Sequence changes in a minibinder against WDR47

The target is WDR47.

Target sequence: MPHLEVPTCDCSCGLCCVCEFTGSPVASVAVDPSGRLLASGQEDSSCMLYDIRGGRMVQTYQPHSSDVRSVRFSPGAHYLLTGSYDNKVIITDLQGDLTKQLPLTVVGEHADKVIQCRWHTHHLSFLSSSADRTVTLWTQAT

Starting binder sequence: QWRAVVTVPFDSAEAAKIFVDELADYLEPEDVAEVTYEPADDEGTTTVTFILKKSGKAITFTLDKDGNPKVTIEDVEPQ

In silico complex, binder last:
Amino acid sequence: MPHLEVPTCDCSCGLCCVCEFTGSPVASVAVDPSGRLLASGQEDSSCMLYDIRGGRMVQTYQPHSSDVRSVRFSPGAHYLLTGSYDNKVIITDLQGDLTKQLPLTVVGEHADKVIQCRWHTHHLSFLSSSADRTVTLWTQAT
Amino acid sequence: QWRAVVTVPFDSAEAAKIFVDELADYLEPEDVAEVTYEPADDEGTTTVTFILKKSGKAITFTLDKDGNPKVTIEDVEPQ
């Protein structure tokens, strides 16, 4: 009887099946509230978009230059917010064709690694925390 | 076009992370009028207070020396 070995997942996110698609340890993961998309951020600075309903990877892209440790969908899942050890907070526009190059906006930069970002549930504003021992509240300029 | 509304210092990155977990839904950028940060007192408790001008509320976040957060929301007198 042939012996089958199951690959060992080494990601820090706790979602072993996602690691099979990324090619790098997963550092963060989020699911769109509607259950359509999963996004992950990796230790190699990449992010991946996965079509949950179709069961396939949509694309991998490179928004940052270091570990992507926080990944969050905005209300309505129009944007993906990423925080990275490159000190930056970046928003990816998900409203167009997800198989094409995704528009990126650098929101801002902390003085040290970004640890966590979290959207307001209803508005396009968010908090970010950093190894610089601060929290910043961000919003779109009026 | 993004801007920073306020930046709040903390004694540690862990305190900053706990603050994000507890306060993300309480703060609306146009509502925040004042922020007061009080570094750790003799008991080791850090306090951050937000005055929300449109809501007429004061939000107080405290973090004790053991890492236990507390959020208190109170009405303030009309301004």
């Amino acid at each position: 009887m042939p012996h089958l070995e199951v690959p060992t997942c080494d990601c820090s996110c706790g979602l072993c099946c996602v690691c099979e698609f990324t090619g790098s340890p997963v550092a963060s993961v989020a699911v769109d509230p509607s259950g359509r998309l999963l996004a992950s951020g990796q230790e190699d600075s990449s992010c991946m978009l996965y079509d949950i309903r179709g069961g396939r990877m949509v694309q991998t892209y490179q928004p940052h230059s270091s570990d992507v440790r926080s990944v969050r969908f905005s209300p309505g899942a129009h944007y993906l917010l990423t925080g990275s050890y490159d000190n930056k907070v970046i928003i990816t526009d998900l409203q167009g064709d997800l198989t094409k190059q995704l528009p990126l906006t650098v929101v801002g930069e902390h003085a040290d690694k970004v640890i966590q970002c979290r959207w307001h549930t209803h508005h396009l504003s968010f908090l970010s925390s950093s190894a610089d021992r601060t929290v910043t509240l961000w919003t779109q300029a009026t | 076009q993004w801007r920073a509304v306020v930046t709040v210092p903390f004694d540690s990155a862990e305190a900053a992370k706990i603050f994000v977990d507890e306060l993300a839904d309480y703060l609306e950028p146009e509502d925040v009028a004042e922020v007061t940060y009080e570094p750790a007192d003799d008991e080791g408790t850090t306090t951050v207070t937000f005055i929300l001008k449109k809501s007429g509320k004061a939000i107080t976040f405290t973090l004790d020396k053991d890492g236990n957060p507390k959020v208190t929301i109170e009405d303030v007198e009309p301004q």

All structures and binding outcomes here are computed predictions, and none comes from an assay.

1. The binder takes two replacements, V to A at position 6 and D to Y at position 25, and predicted affinity is much lower. In the binder's first strand, A6 keeps the backbone hydrogen bond to target L137 but loses valine's side-chain contact with it. In a binder loop, D25 hydrogen bonds to target H120 and T121, whereas the bulky Y25 only rests against T121. Either loss could matter, and the starting design remains the parent sequence.

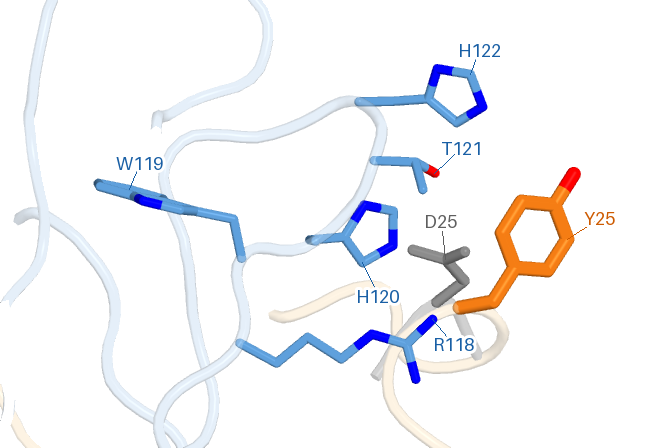
D to Y at binder position 25 near target H120 and T121, with the old side chain gray, the new one orange and target residues blue. Each close-up shows one of several predicted models, with close polar atoms joined by dashes; some don't hold up in repeat predictions, and the text doesn't count them.

2. With F to Y at position 10 and D to L at position 21, predicted affinity is about the same. The binder's loop residue 10 keeps its backbone bond to target R133 but loses contact with V135. In the binder's helix, L21 trades hydrogen bonds to target Q116 and R118 for simple contact with Q116. Binder V20 newly touches target C117 and R118, which may compensate. The parent sequence stays.

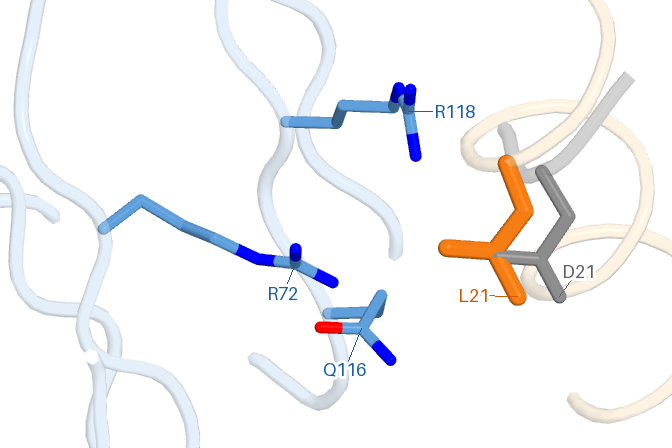
D to L at binder position 21, with target R72, Q116 and R118.

3. This variant combines R to N at position 3 with F to W at position 10. Predicted affinity falls sharply, and no reliable bound arrangement emerges. In the parent sequence, binder R3 pairs with target T139 and F10 lies against target V135. Asparagine is a poor strand former and tryptophan may be too large, but neither idea can be checked without a dependable structure. Neither is kept.

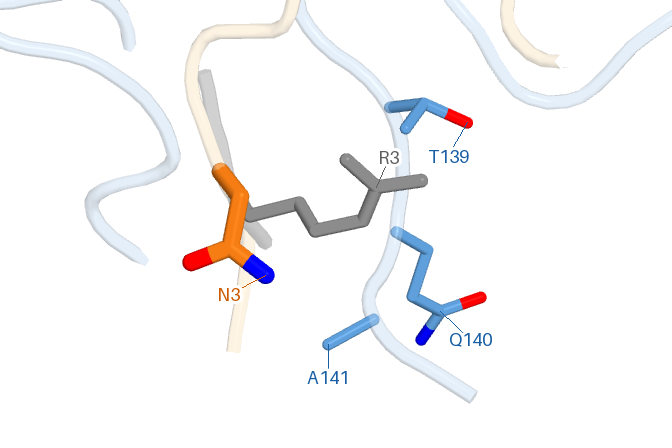
R to N at binder position 3, with target T139, Q140 and A141.

4. Replacing V to A at position 20 and A to P at position 24 leaves predicted affinity essentially unchanged. Both sit in the binder's helix. V20 touches target Q116, L127, S129 and V135, and the smaller alanine reaches only V135. P24 keeps the contact with target R118 and adds L127, so its ring may cover some of the surface given up. The parent sequence is retained.

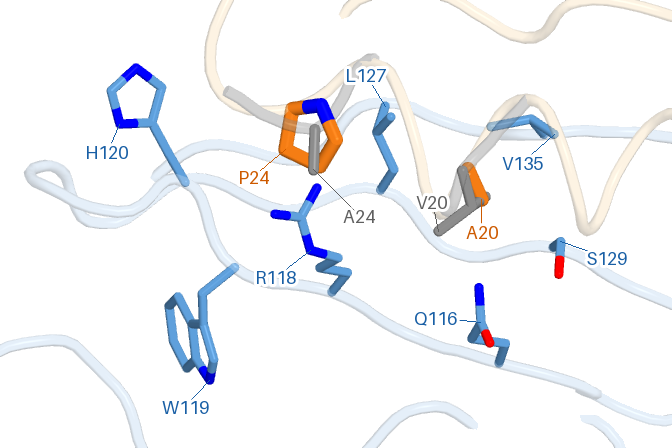
V to A at binder position 20 and A to P at position 24, with target Q116, R118, L127, S129 and V135.

5. Next come L to F at position 23 and E to Q at position 28, with no real change in predicted affinity. The binder's helix residue 23 only grazes target L127 in either form. In the following loop, Q28 stays against target H123 without the hydrogen bond that E28 makes, which suggests that bond is dispensable. The variant is not adopted.

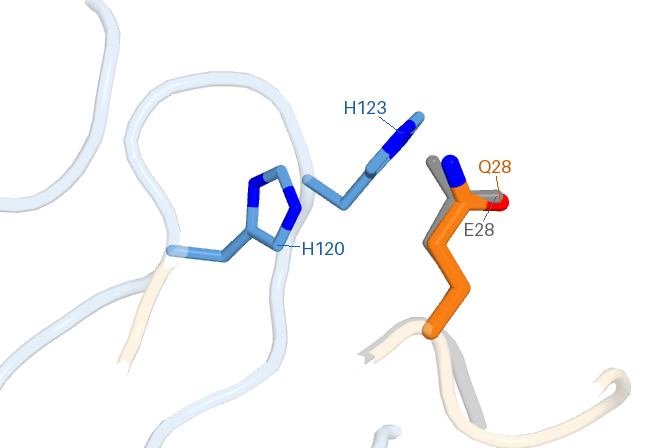
E to Q at binder position 28, with target H120 and H123.

6. For V to E at position 6 with F to Y at position 10, predicted affinity is far lower. Binder Y10 preserves the contacts with target R133 and V135 here, and it was tolerated in variant 2, so suspicion falls on E6. Like alanine, glutamate keeps the backbone bond to target L137 but loses the side-chain contact. Valine probably suits this site because it is hydrophobic and favors a strand. The parent sequence stands.

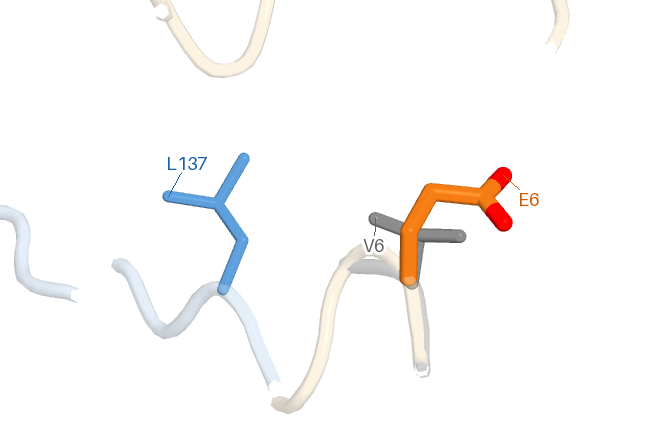
V to E at binder position 6, with target L137.

7. The pair E to D at position 28 and I to V at position 73 gives higher predicted affinity. The shorter D28 touches target H123 without the former hydrogen bond, and residue 73, in the binder's fifth strand, has no persistent target contact before or after. Contact with target R118 shifts from binder A24 to V20. These changes do not clearly explain the gain, and neither replacement can be credited alone. Both enter the new parent sequence.

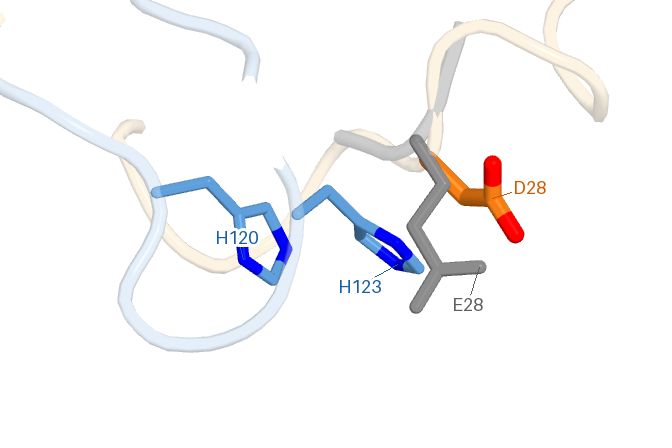
E to D at binder position 28, with target H120 and H123.

8. After K to A at position 17 and D to N at position 25, predicted affinity is lower. The long K17 side chain in the binder's helix lies along target I115 and Q116, while alanine has only a backbone hydrogen bond to Q116. N25 keeps the bonds to target H120 and the T121 backbone, but another bond to T121 becomes a simple contact. Both positions give something up, and the variant is set aside.

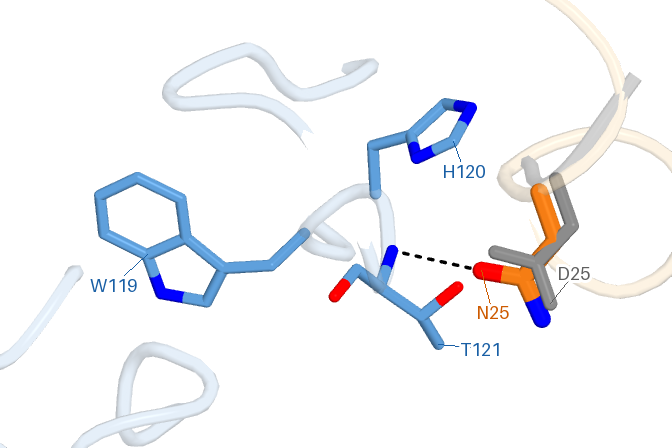
D to N at binder position 25, with target W119, H120 and T121.

9. This variant has D to E at position 11 and A to W at position 24, and predicted affinity drops steeply. The binder's loop residue 11 remains at the fringe of target R133. W24 spreads over target R118, H120, S125, F126, L127 and L137, far beyond alanine's reach. However, binder F19 loses target L127, and D25 loses its bonds to H120 and the T121 backbone. The large ring probably displaces its neighbors, so added contact need not help. The parent sequence stays.

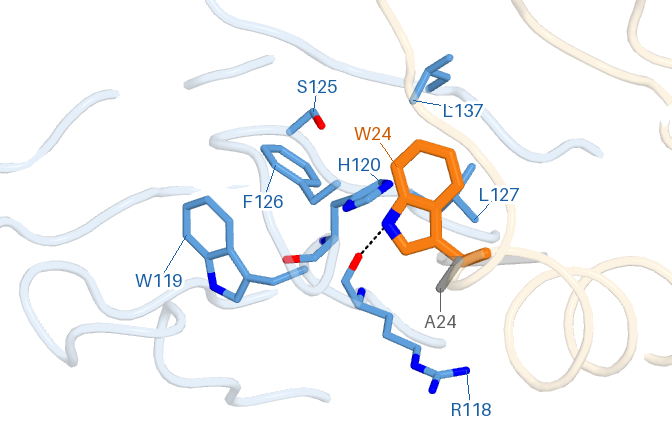
A to W at binder position 24, with target R118, H120, S125, F126, L127 and L137.

10. With V to S at position 5 and F to L at position 10, predicted affinity holds roughly level. Binder S5 retains its backbone bond and contact with target L137 but lets go of T139. L10 keeps the backbone bond to target R133 and loses V135. Binder V6 also slips off target L137 as P29 moves onto it. The strand pairing survives, which may be why smaller side chains are tolerated. Neither is carried forward.

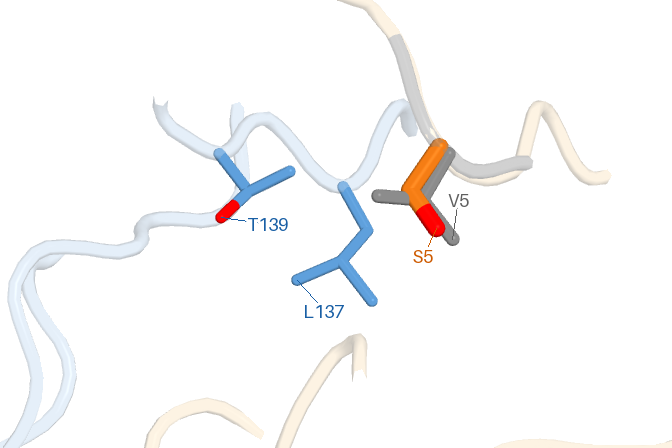
V to S at binder position 5, with target L137 and T139.

11. The replacements D to A at position 11 and V to L at position 20 make predicted affinity much lower. Binder residue 11 still hardly meets target R133. L20 gains target S128 but loses V135, while binder K17, F19 and L27 lose their contacts with target Q116, L127 and L137, respectively. Since alanine was tolerated at position 20, a plausible reading is that leucine is too long and unseats the helix. The parent sequence is unchanged.

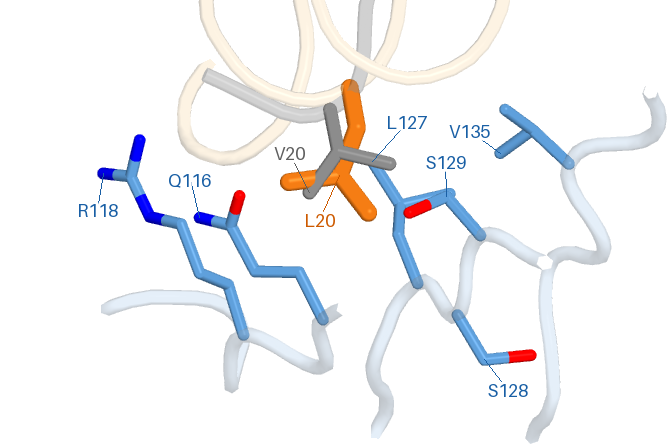
V to L at binder position 20, with target Q116, R118, L127, S128, S129 and V135.

12. Combining F to I at position 10 with P to S at position 29 yields lower predicted affinity. Binder I10 loses target V135, as leucine did without evident cost. In the binder's loop, S29 gains a hydrogen bond to target T139 and contact with L137, but leaves H123 and S125, and neighboring D28 leaves H123 too. Proline's rigidity may hold this loop in place, although isoleucine could share the blame. Both are dropped.

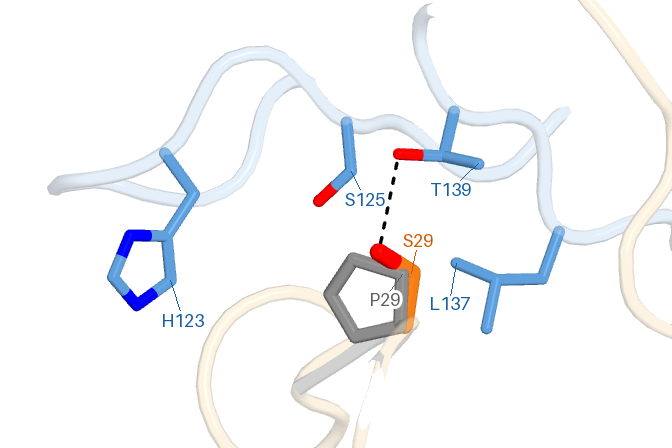
P to S at binder position 29, with target H123, S125, L137 and T139.

13. Here the changes are V to Q at position 5 and D to Q at position 21. Predicted affinity is far lower. Binder Q5 gains a hydrogen bond to target T139 but loses side-chain contact with L137. Neutral Q21 gives up the parent sequence's salt bridge to target R118 and hydrogen bond to Q116, though it still touches Q116 and its backbone bonds to R118. Leucine was tolerated at position 21 in an earlier background, so lost charge alone is an uncertain explanation. The variant is not kept.

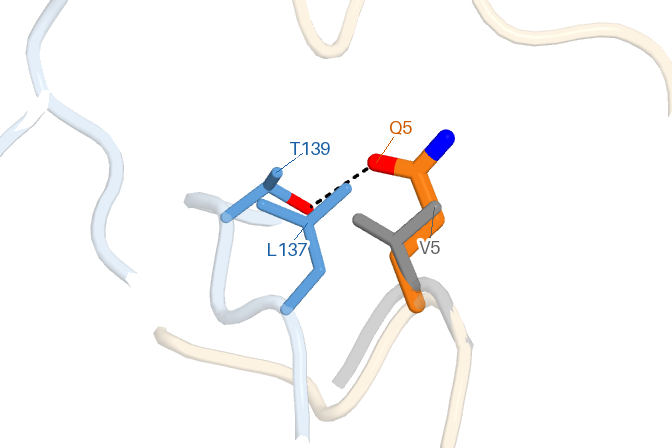
V to Q at binder position 5, with target L137 and T139.

14. For V to I at position 5 together with I to A at position 18, predicted affinity again falls a long way. Binder I5 makes the same contacts with target L137 and T139 as valine, and helix residue 18 has no lasting target contact in either form. The contacts do not explain the result. Alanine might weaken the binder's own core, or position 5 might have little spare room. The parent sequence holds.

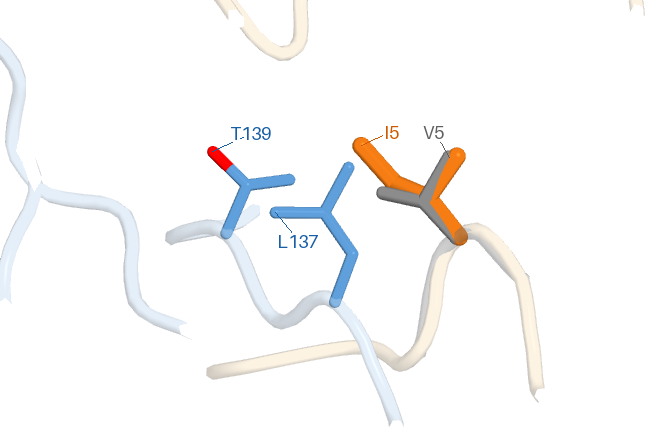
V to I at binder position 5, with target L137 and T139.

15. A variant with A to G at position 4 and D to F at position 25 has much lower predicted affinity. Glycine loses most of binder A4's contact with target W138 and may make the strand more flexible. F25, like tyrosine before it, leans on target T121 without aspartate's hydrogen bonds to H120 and T121. The repeat suggests that aromatic rings suit this polar site poorly, though each came with a strand replacement. Neither change is retained.

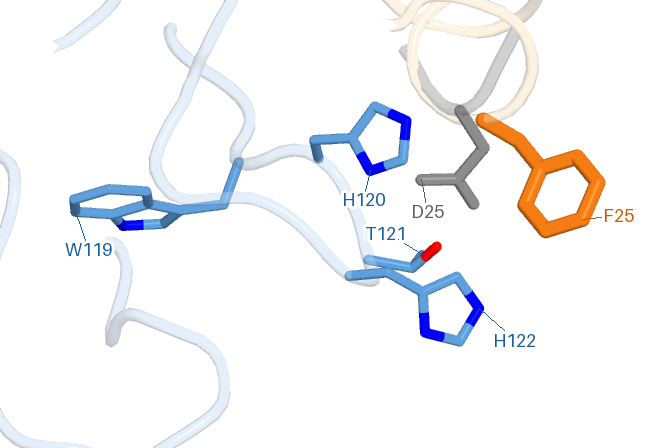
D to F at binder position 25, with target W119, H120, T121 and H122.

16. With D to N at position 25 and V to I at position 32, predicted affinity is higher. Binder N25, close to aspartate in shape, this time keeps all the hydrogen bonds to target H120 and T121. Loop residue 32 only skims target L137 before and after, so the contacts show no clear source for the gain. The result suggests that the loss in variant 8 owed more to alanine at position 17 than to asparagine. This variant becomes the parent sequence.

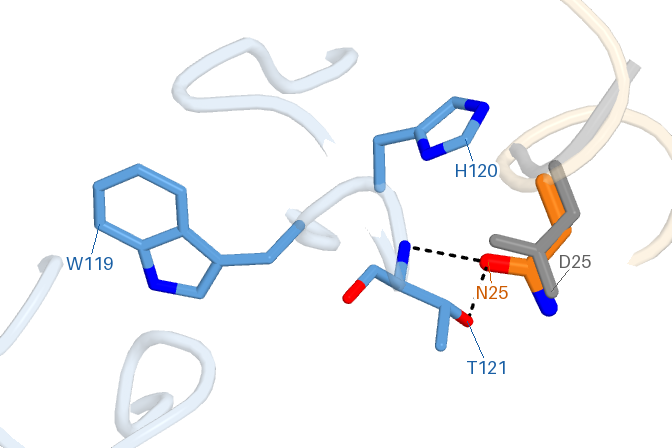
D to N at binder position 25, with target W119, H120 and T121.

17. Taking N to R at position 25 and I to E at position 32 leaves predicted affinity far lower. Neither new residue holds a stable contact with the target, so the hydrogen bonds from position 25 to target H120 and T121 disappear. Binder F19 and P29 also lose target L127 and S125, respectively. Arginine is probably too long for the site, and glutamate may be unwelcome near the hydrophobic target L137. The parent sequence stays.

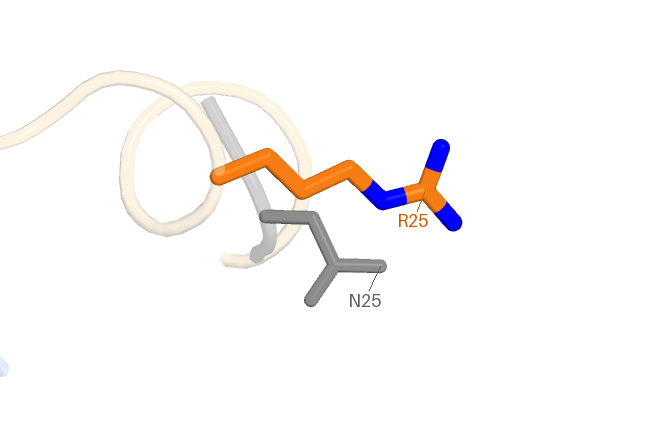
N to R at binder position 25, with the old binder overlaid on the new pose and no target residue near enough to draw.

18. The replacements K to N at position 17 and Y to T at position 26 leave predicted affinity about where it was. Binder N17 loses target I115 but still touches Q116 and hydrogen bonds to Q116 and S129, apparently an even trade that alanine could not offer. Loop residue 26 stays at the edge of target H120. The parent sequence is retained.

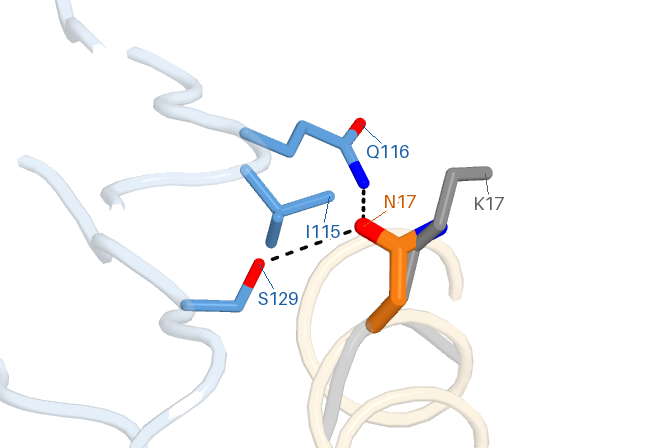
K to N at binder position 17, with target I115, Q116 and S129.

The best design is variant 16, whose predicted affinity is much higher than that of the starting binder and whose interface is modelled with confidence. It carries E to D at position 28, I to V at position 73, D to N at position 25 and V to I at position 32.

Final binder sequence: QWRAVVTVPFDSAEAAKIFVDELANYLDPEDIAEVTYEPADDEGTTTVTFILKKSGKAITFTLDKDGNPKVTVEDVEPQ

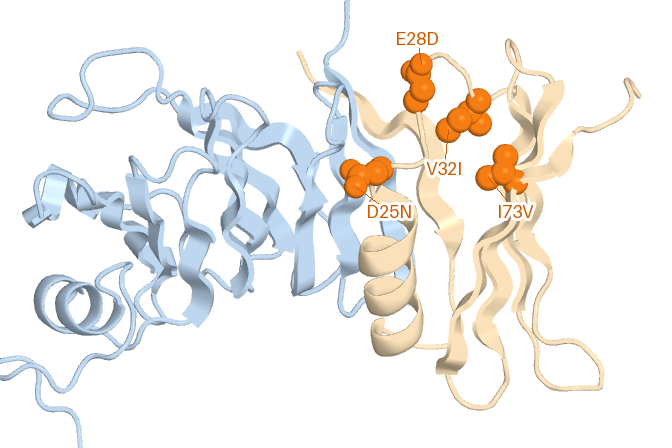
The whole final complex, with the target pale blue, the binder pale orange and side chains that differ from the start as orange spheres.

The predictions favor a binder whose first strand pairs, backbone to backbone, along target R133 to A141. Binder W2, never varied, lies among target I91, V107, W119, L124, F126 and W138. Valine is favored at position 6, against target L137, and valine or serine at position 5. Position 10 accepts phenylalanine, tyrosine or leucine.

On the binder's helix, the predictions favor compact side chains at positions 20 and 24, near target L127 and R118. Position 17 does best with a residue that reaches target Q116, such as lysine or asparagine, and D21 supplies a salt bridge to target R118. In the following loop, position 25 wants a short hydrogen-bonding residue, asparagine or aspartate, for target H120 and T121, followed by D28 beside target H123 and proline at position 29.

The predictions argue against aromatics or arginine at binder position 25, added bulk at positions 5, 20 and 24, and alanine or glutamate at position 6. Every replacement came in a pair, so these preferences are inferences, but overall they favor conservative changes that preserve the existing fit over larger side chains that add contact.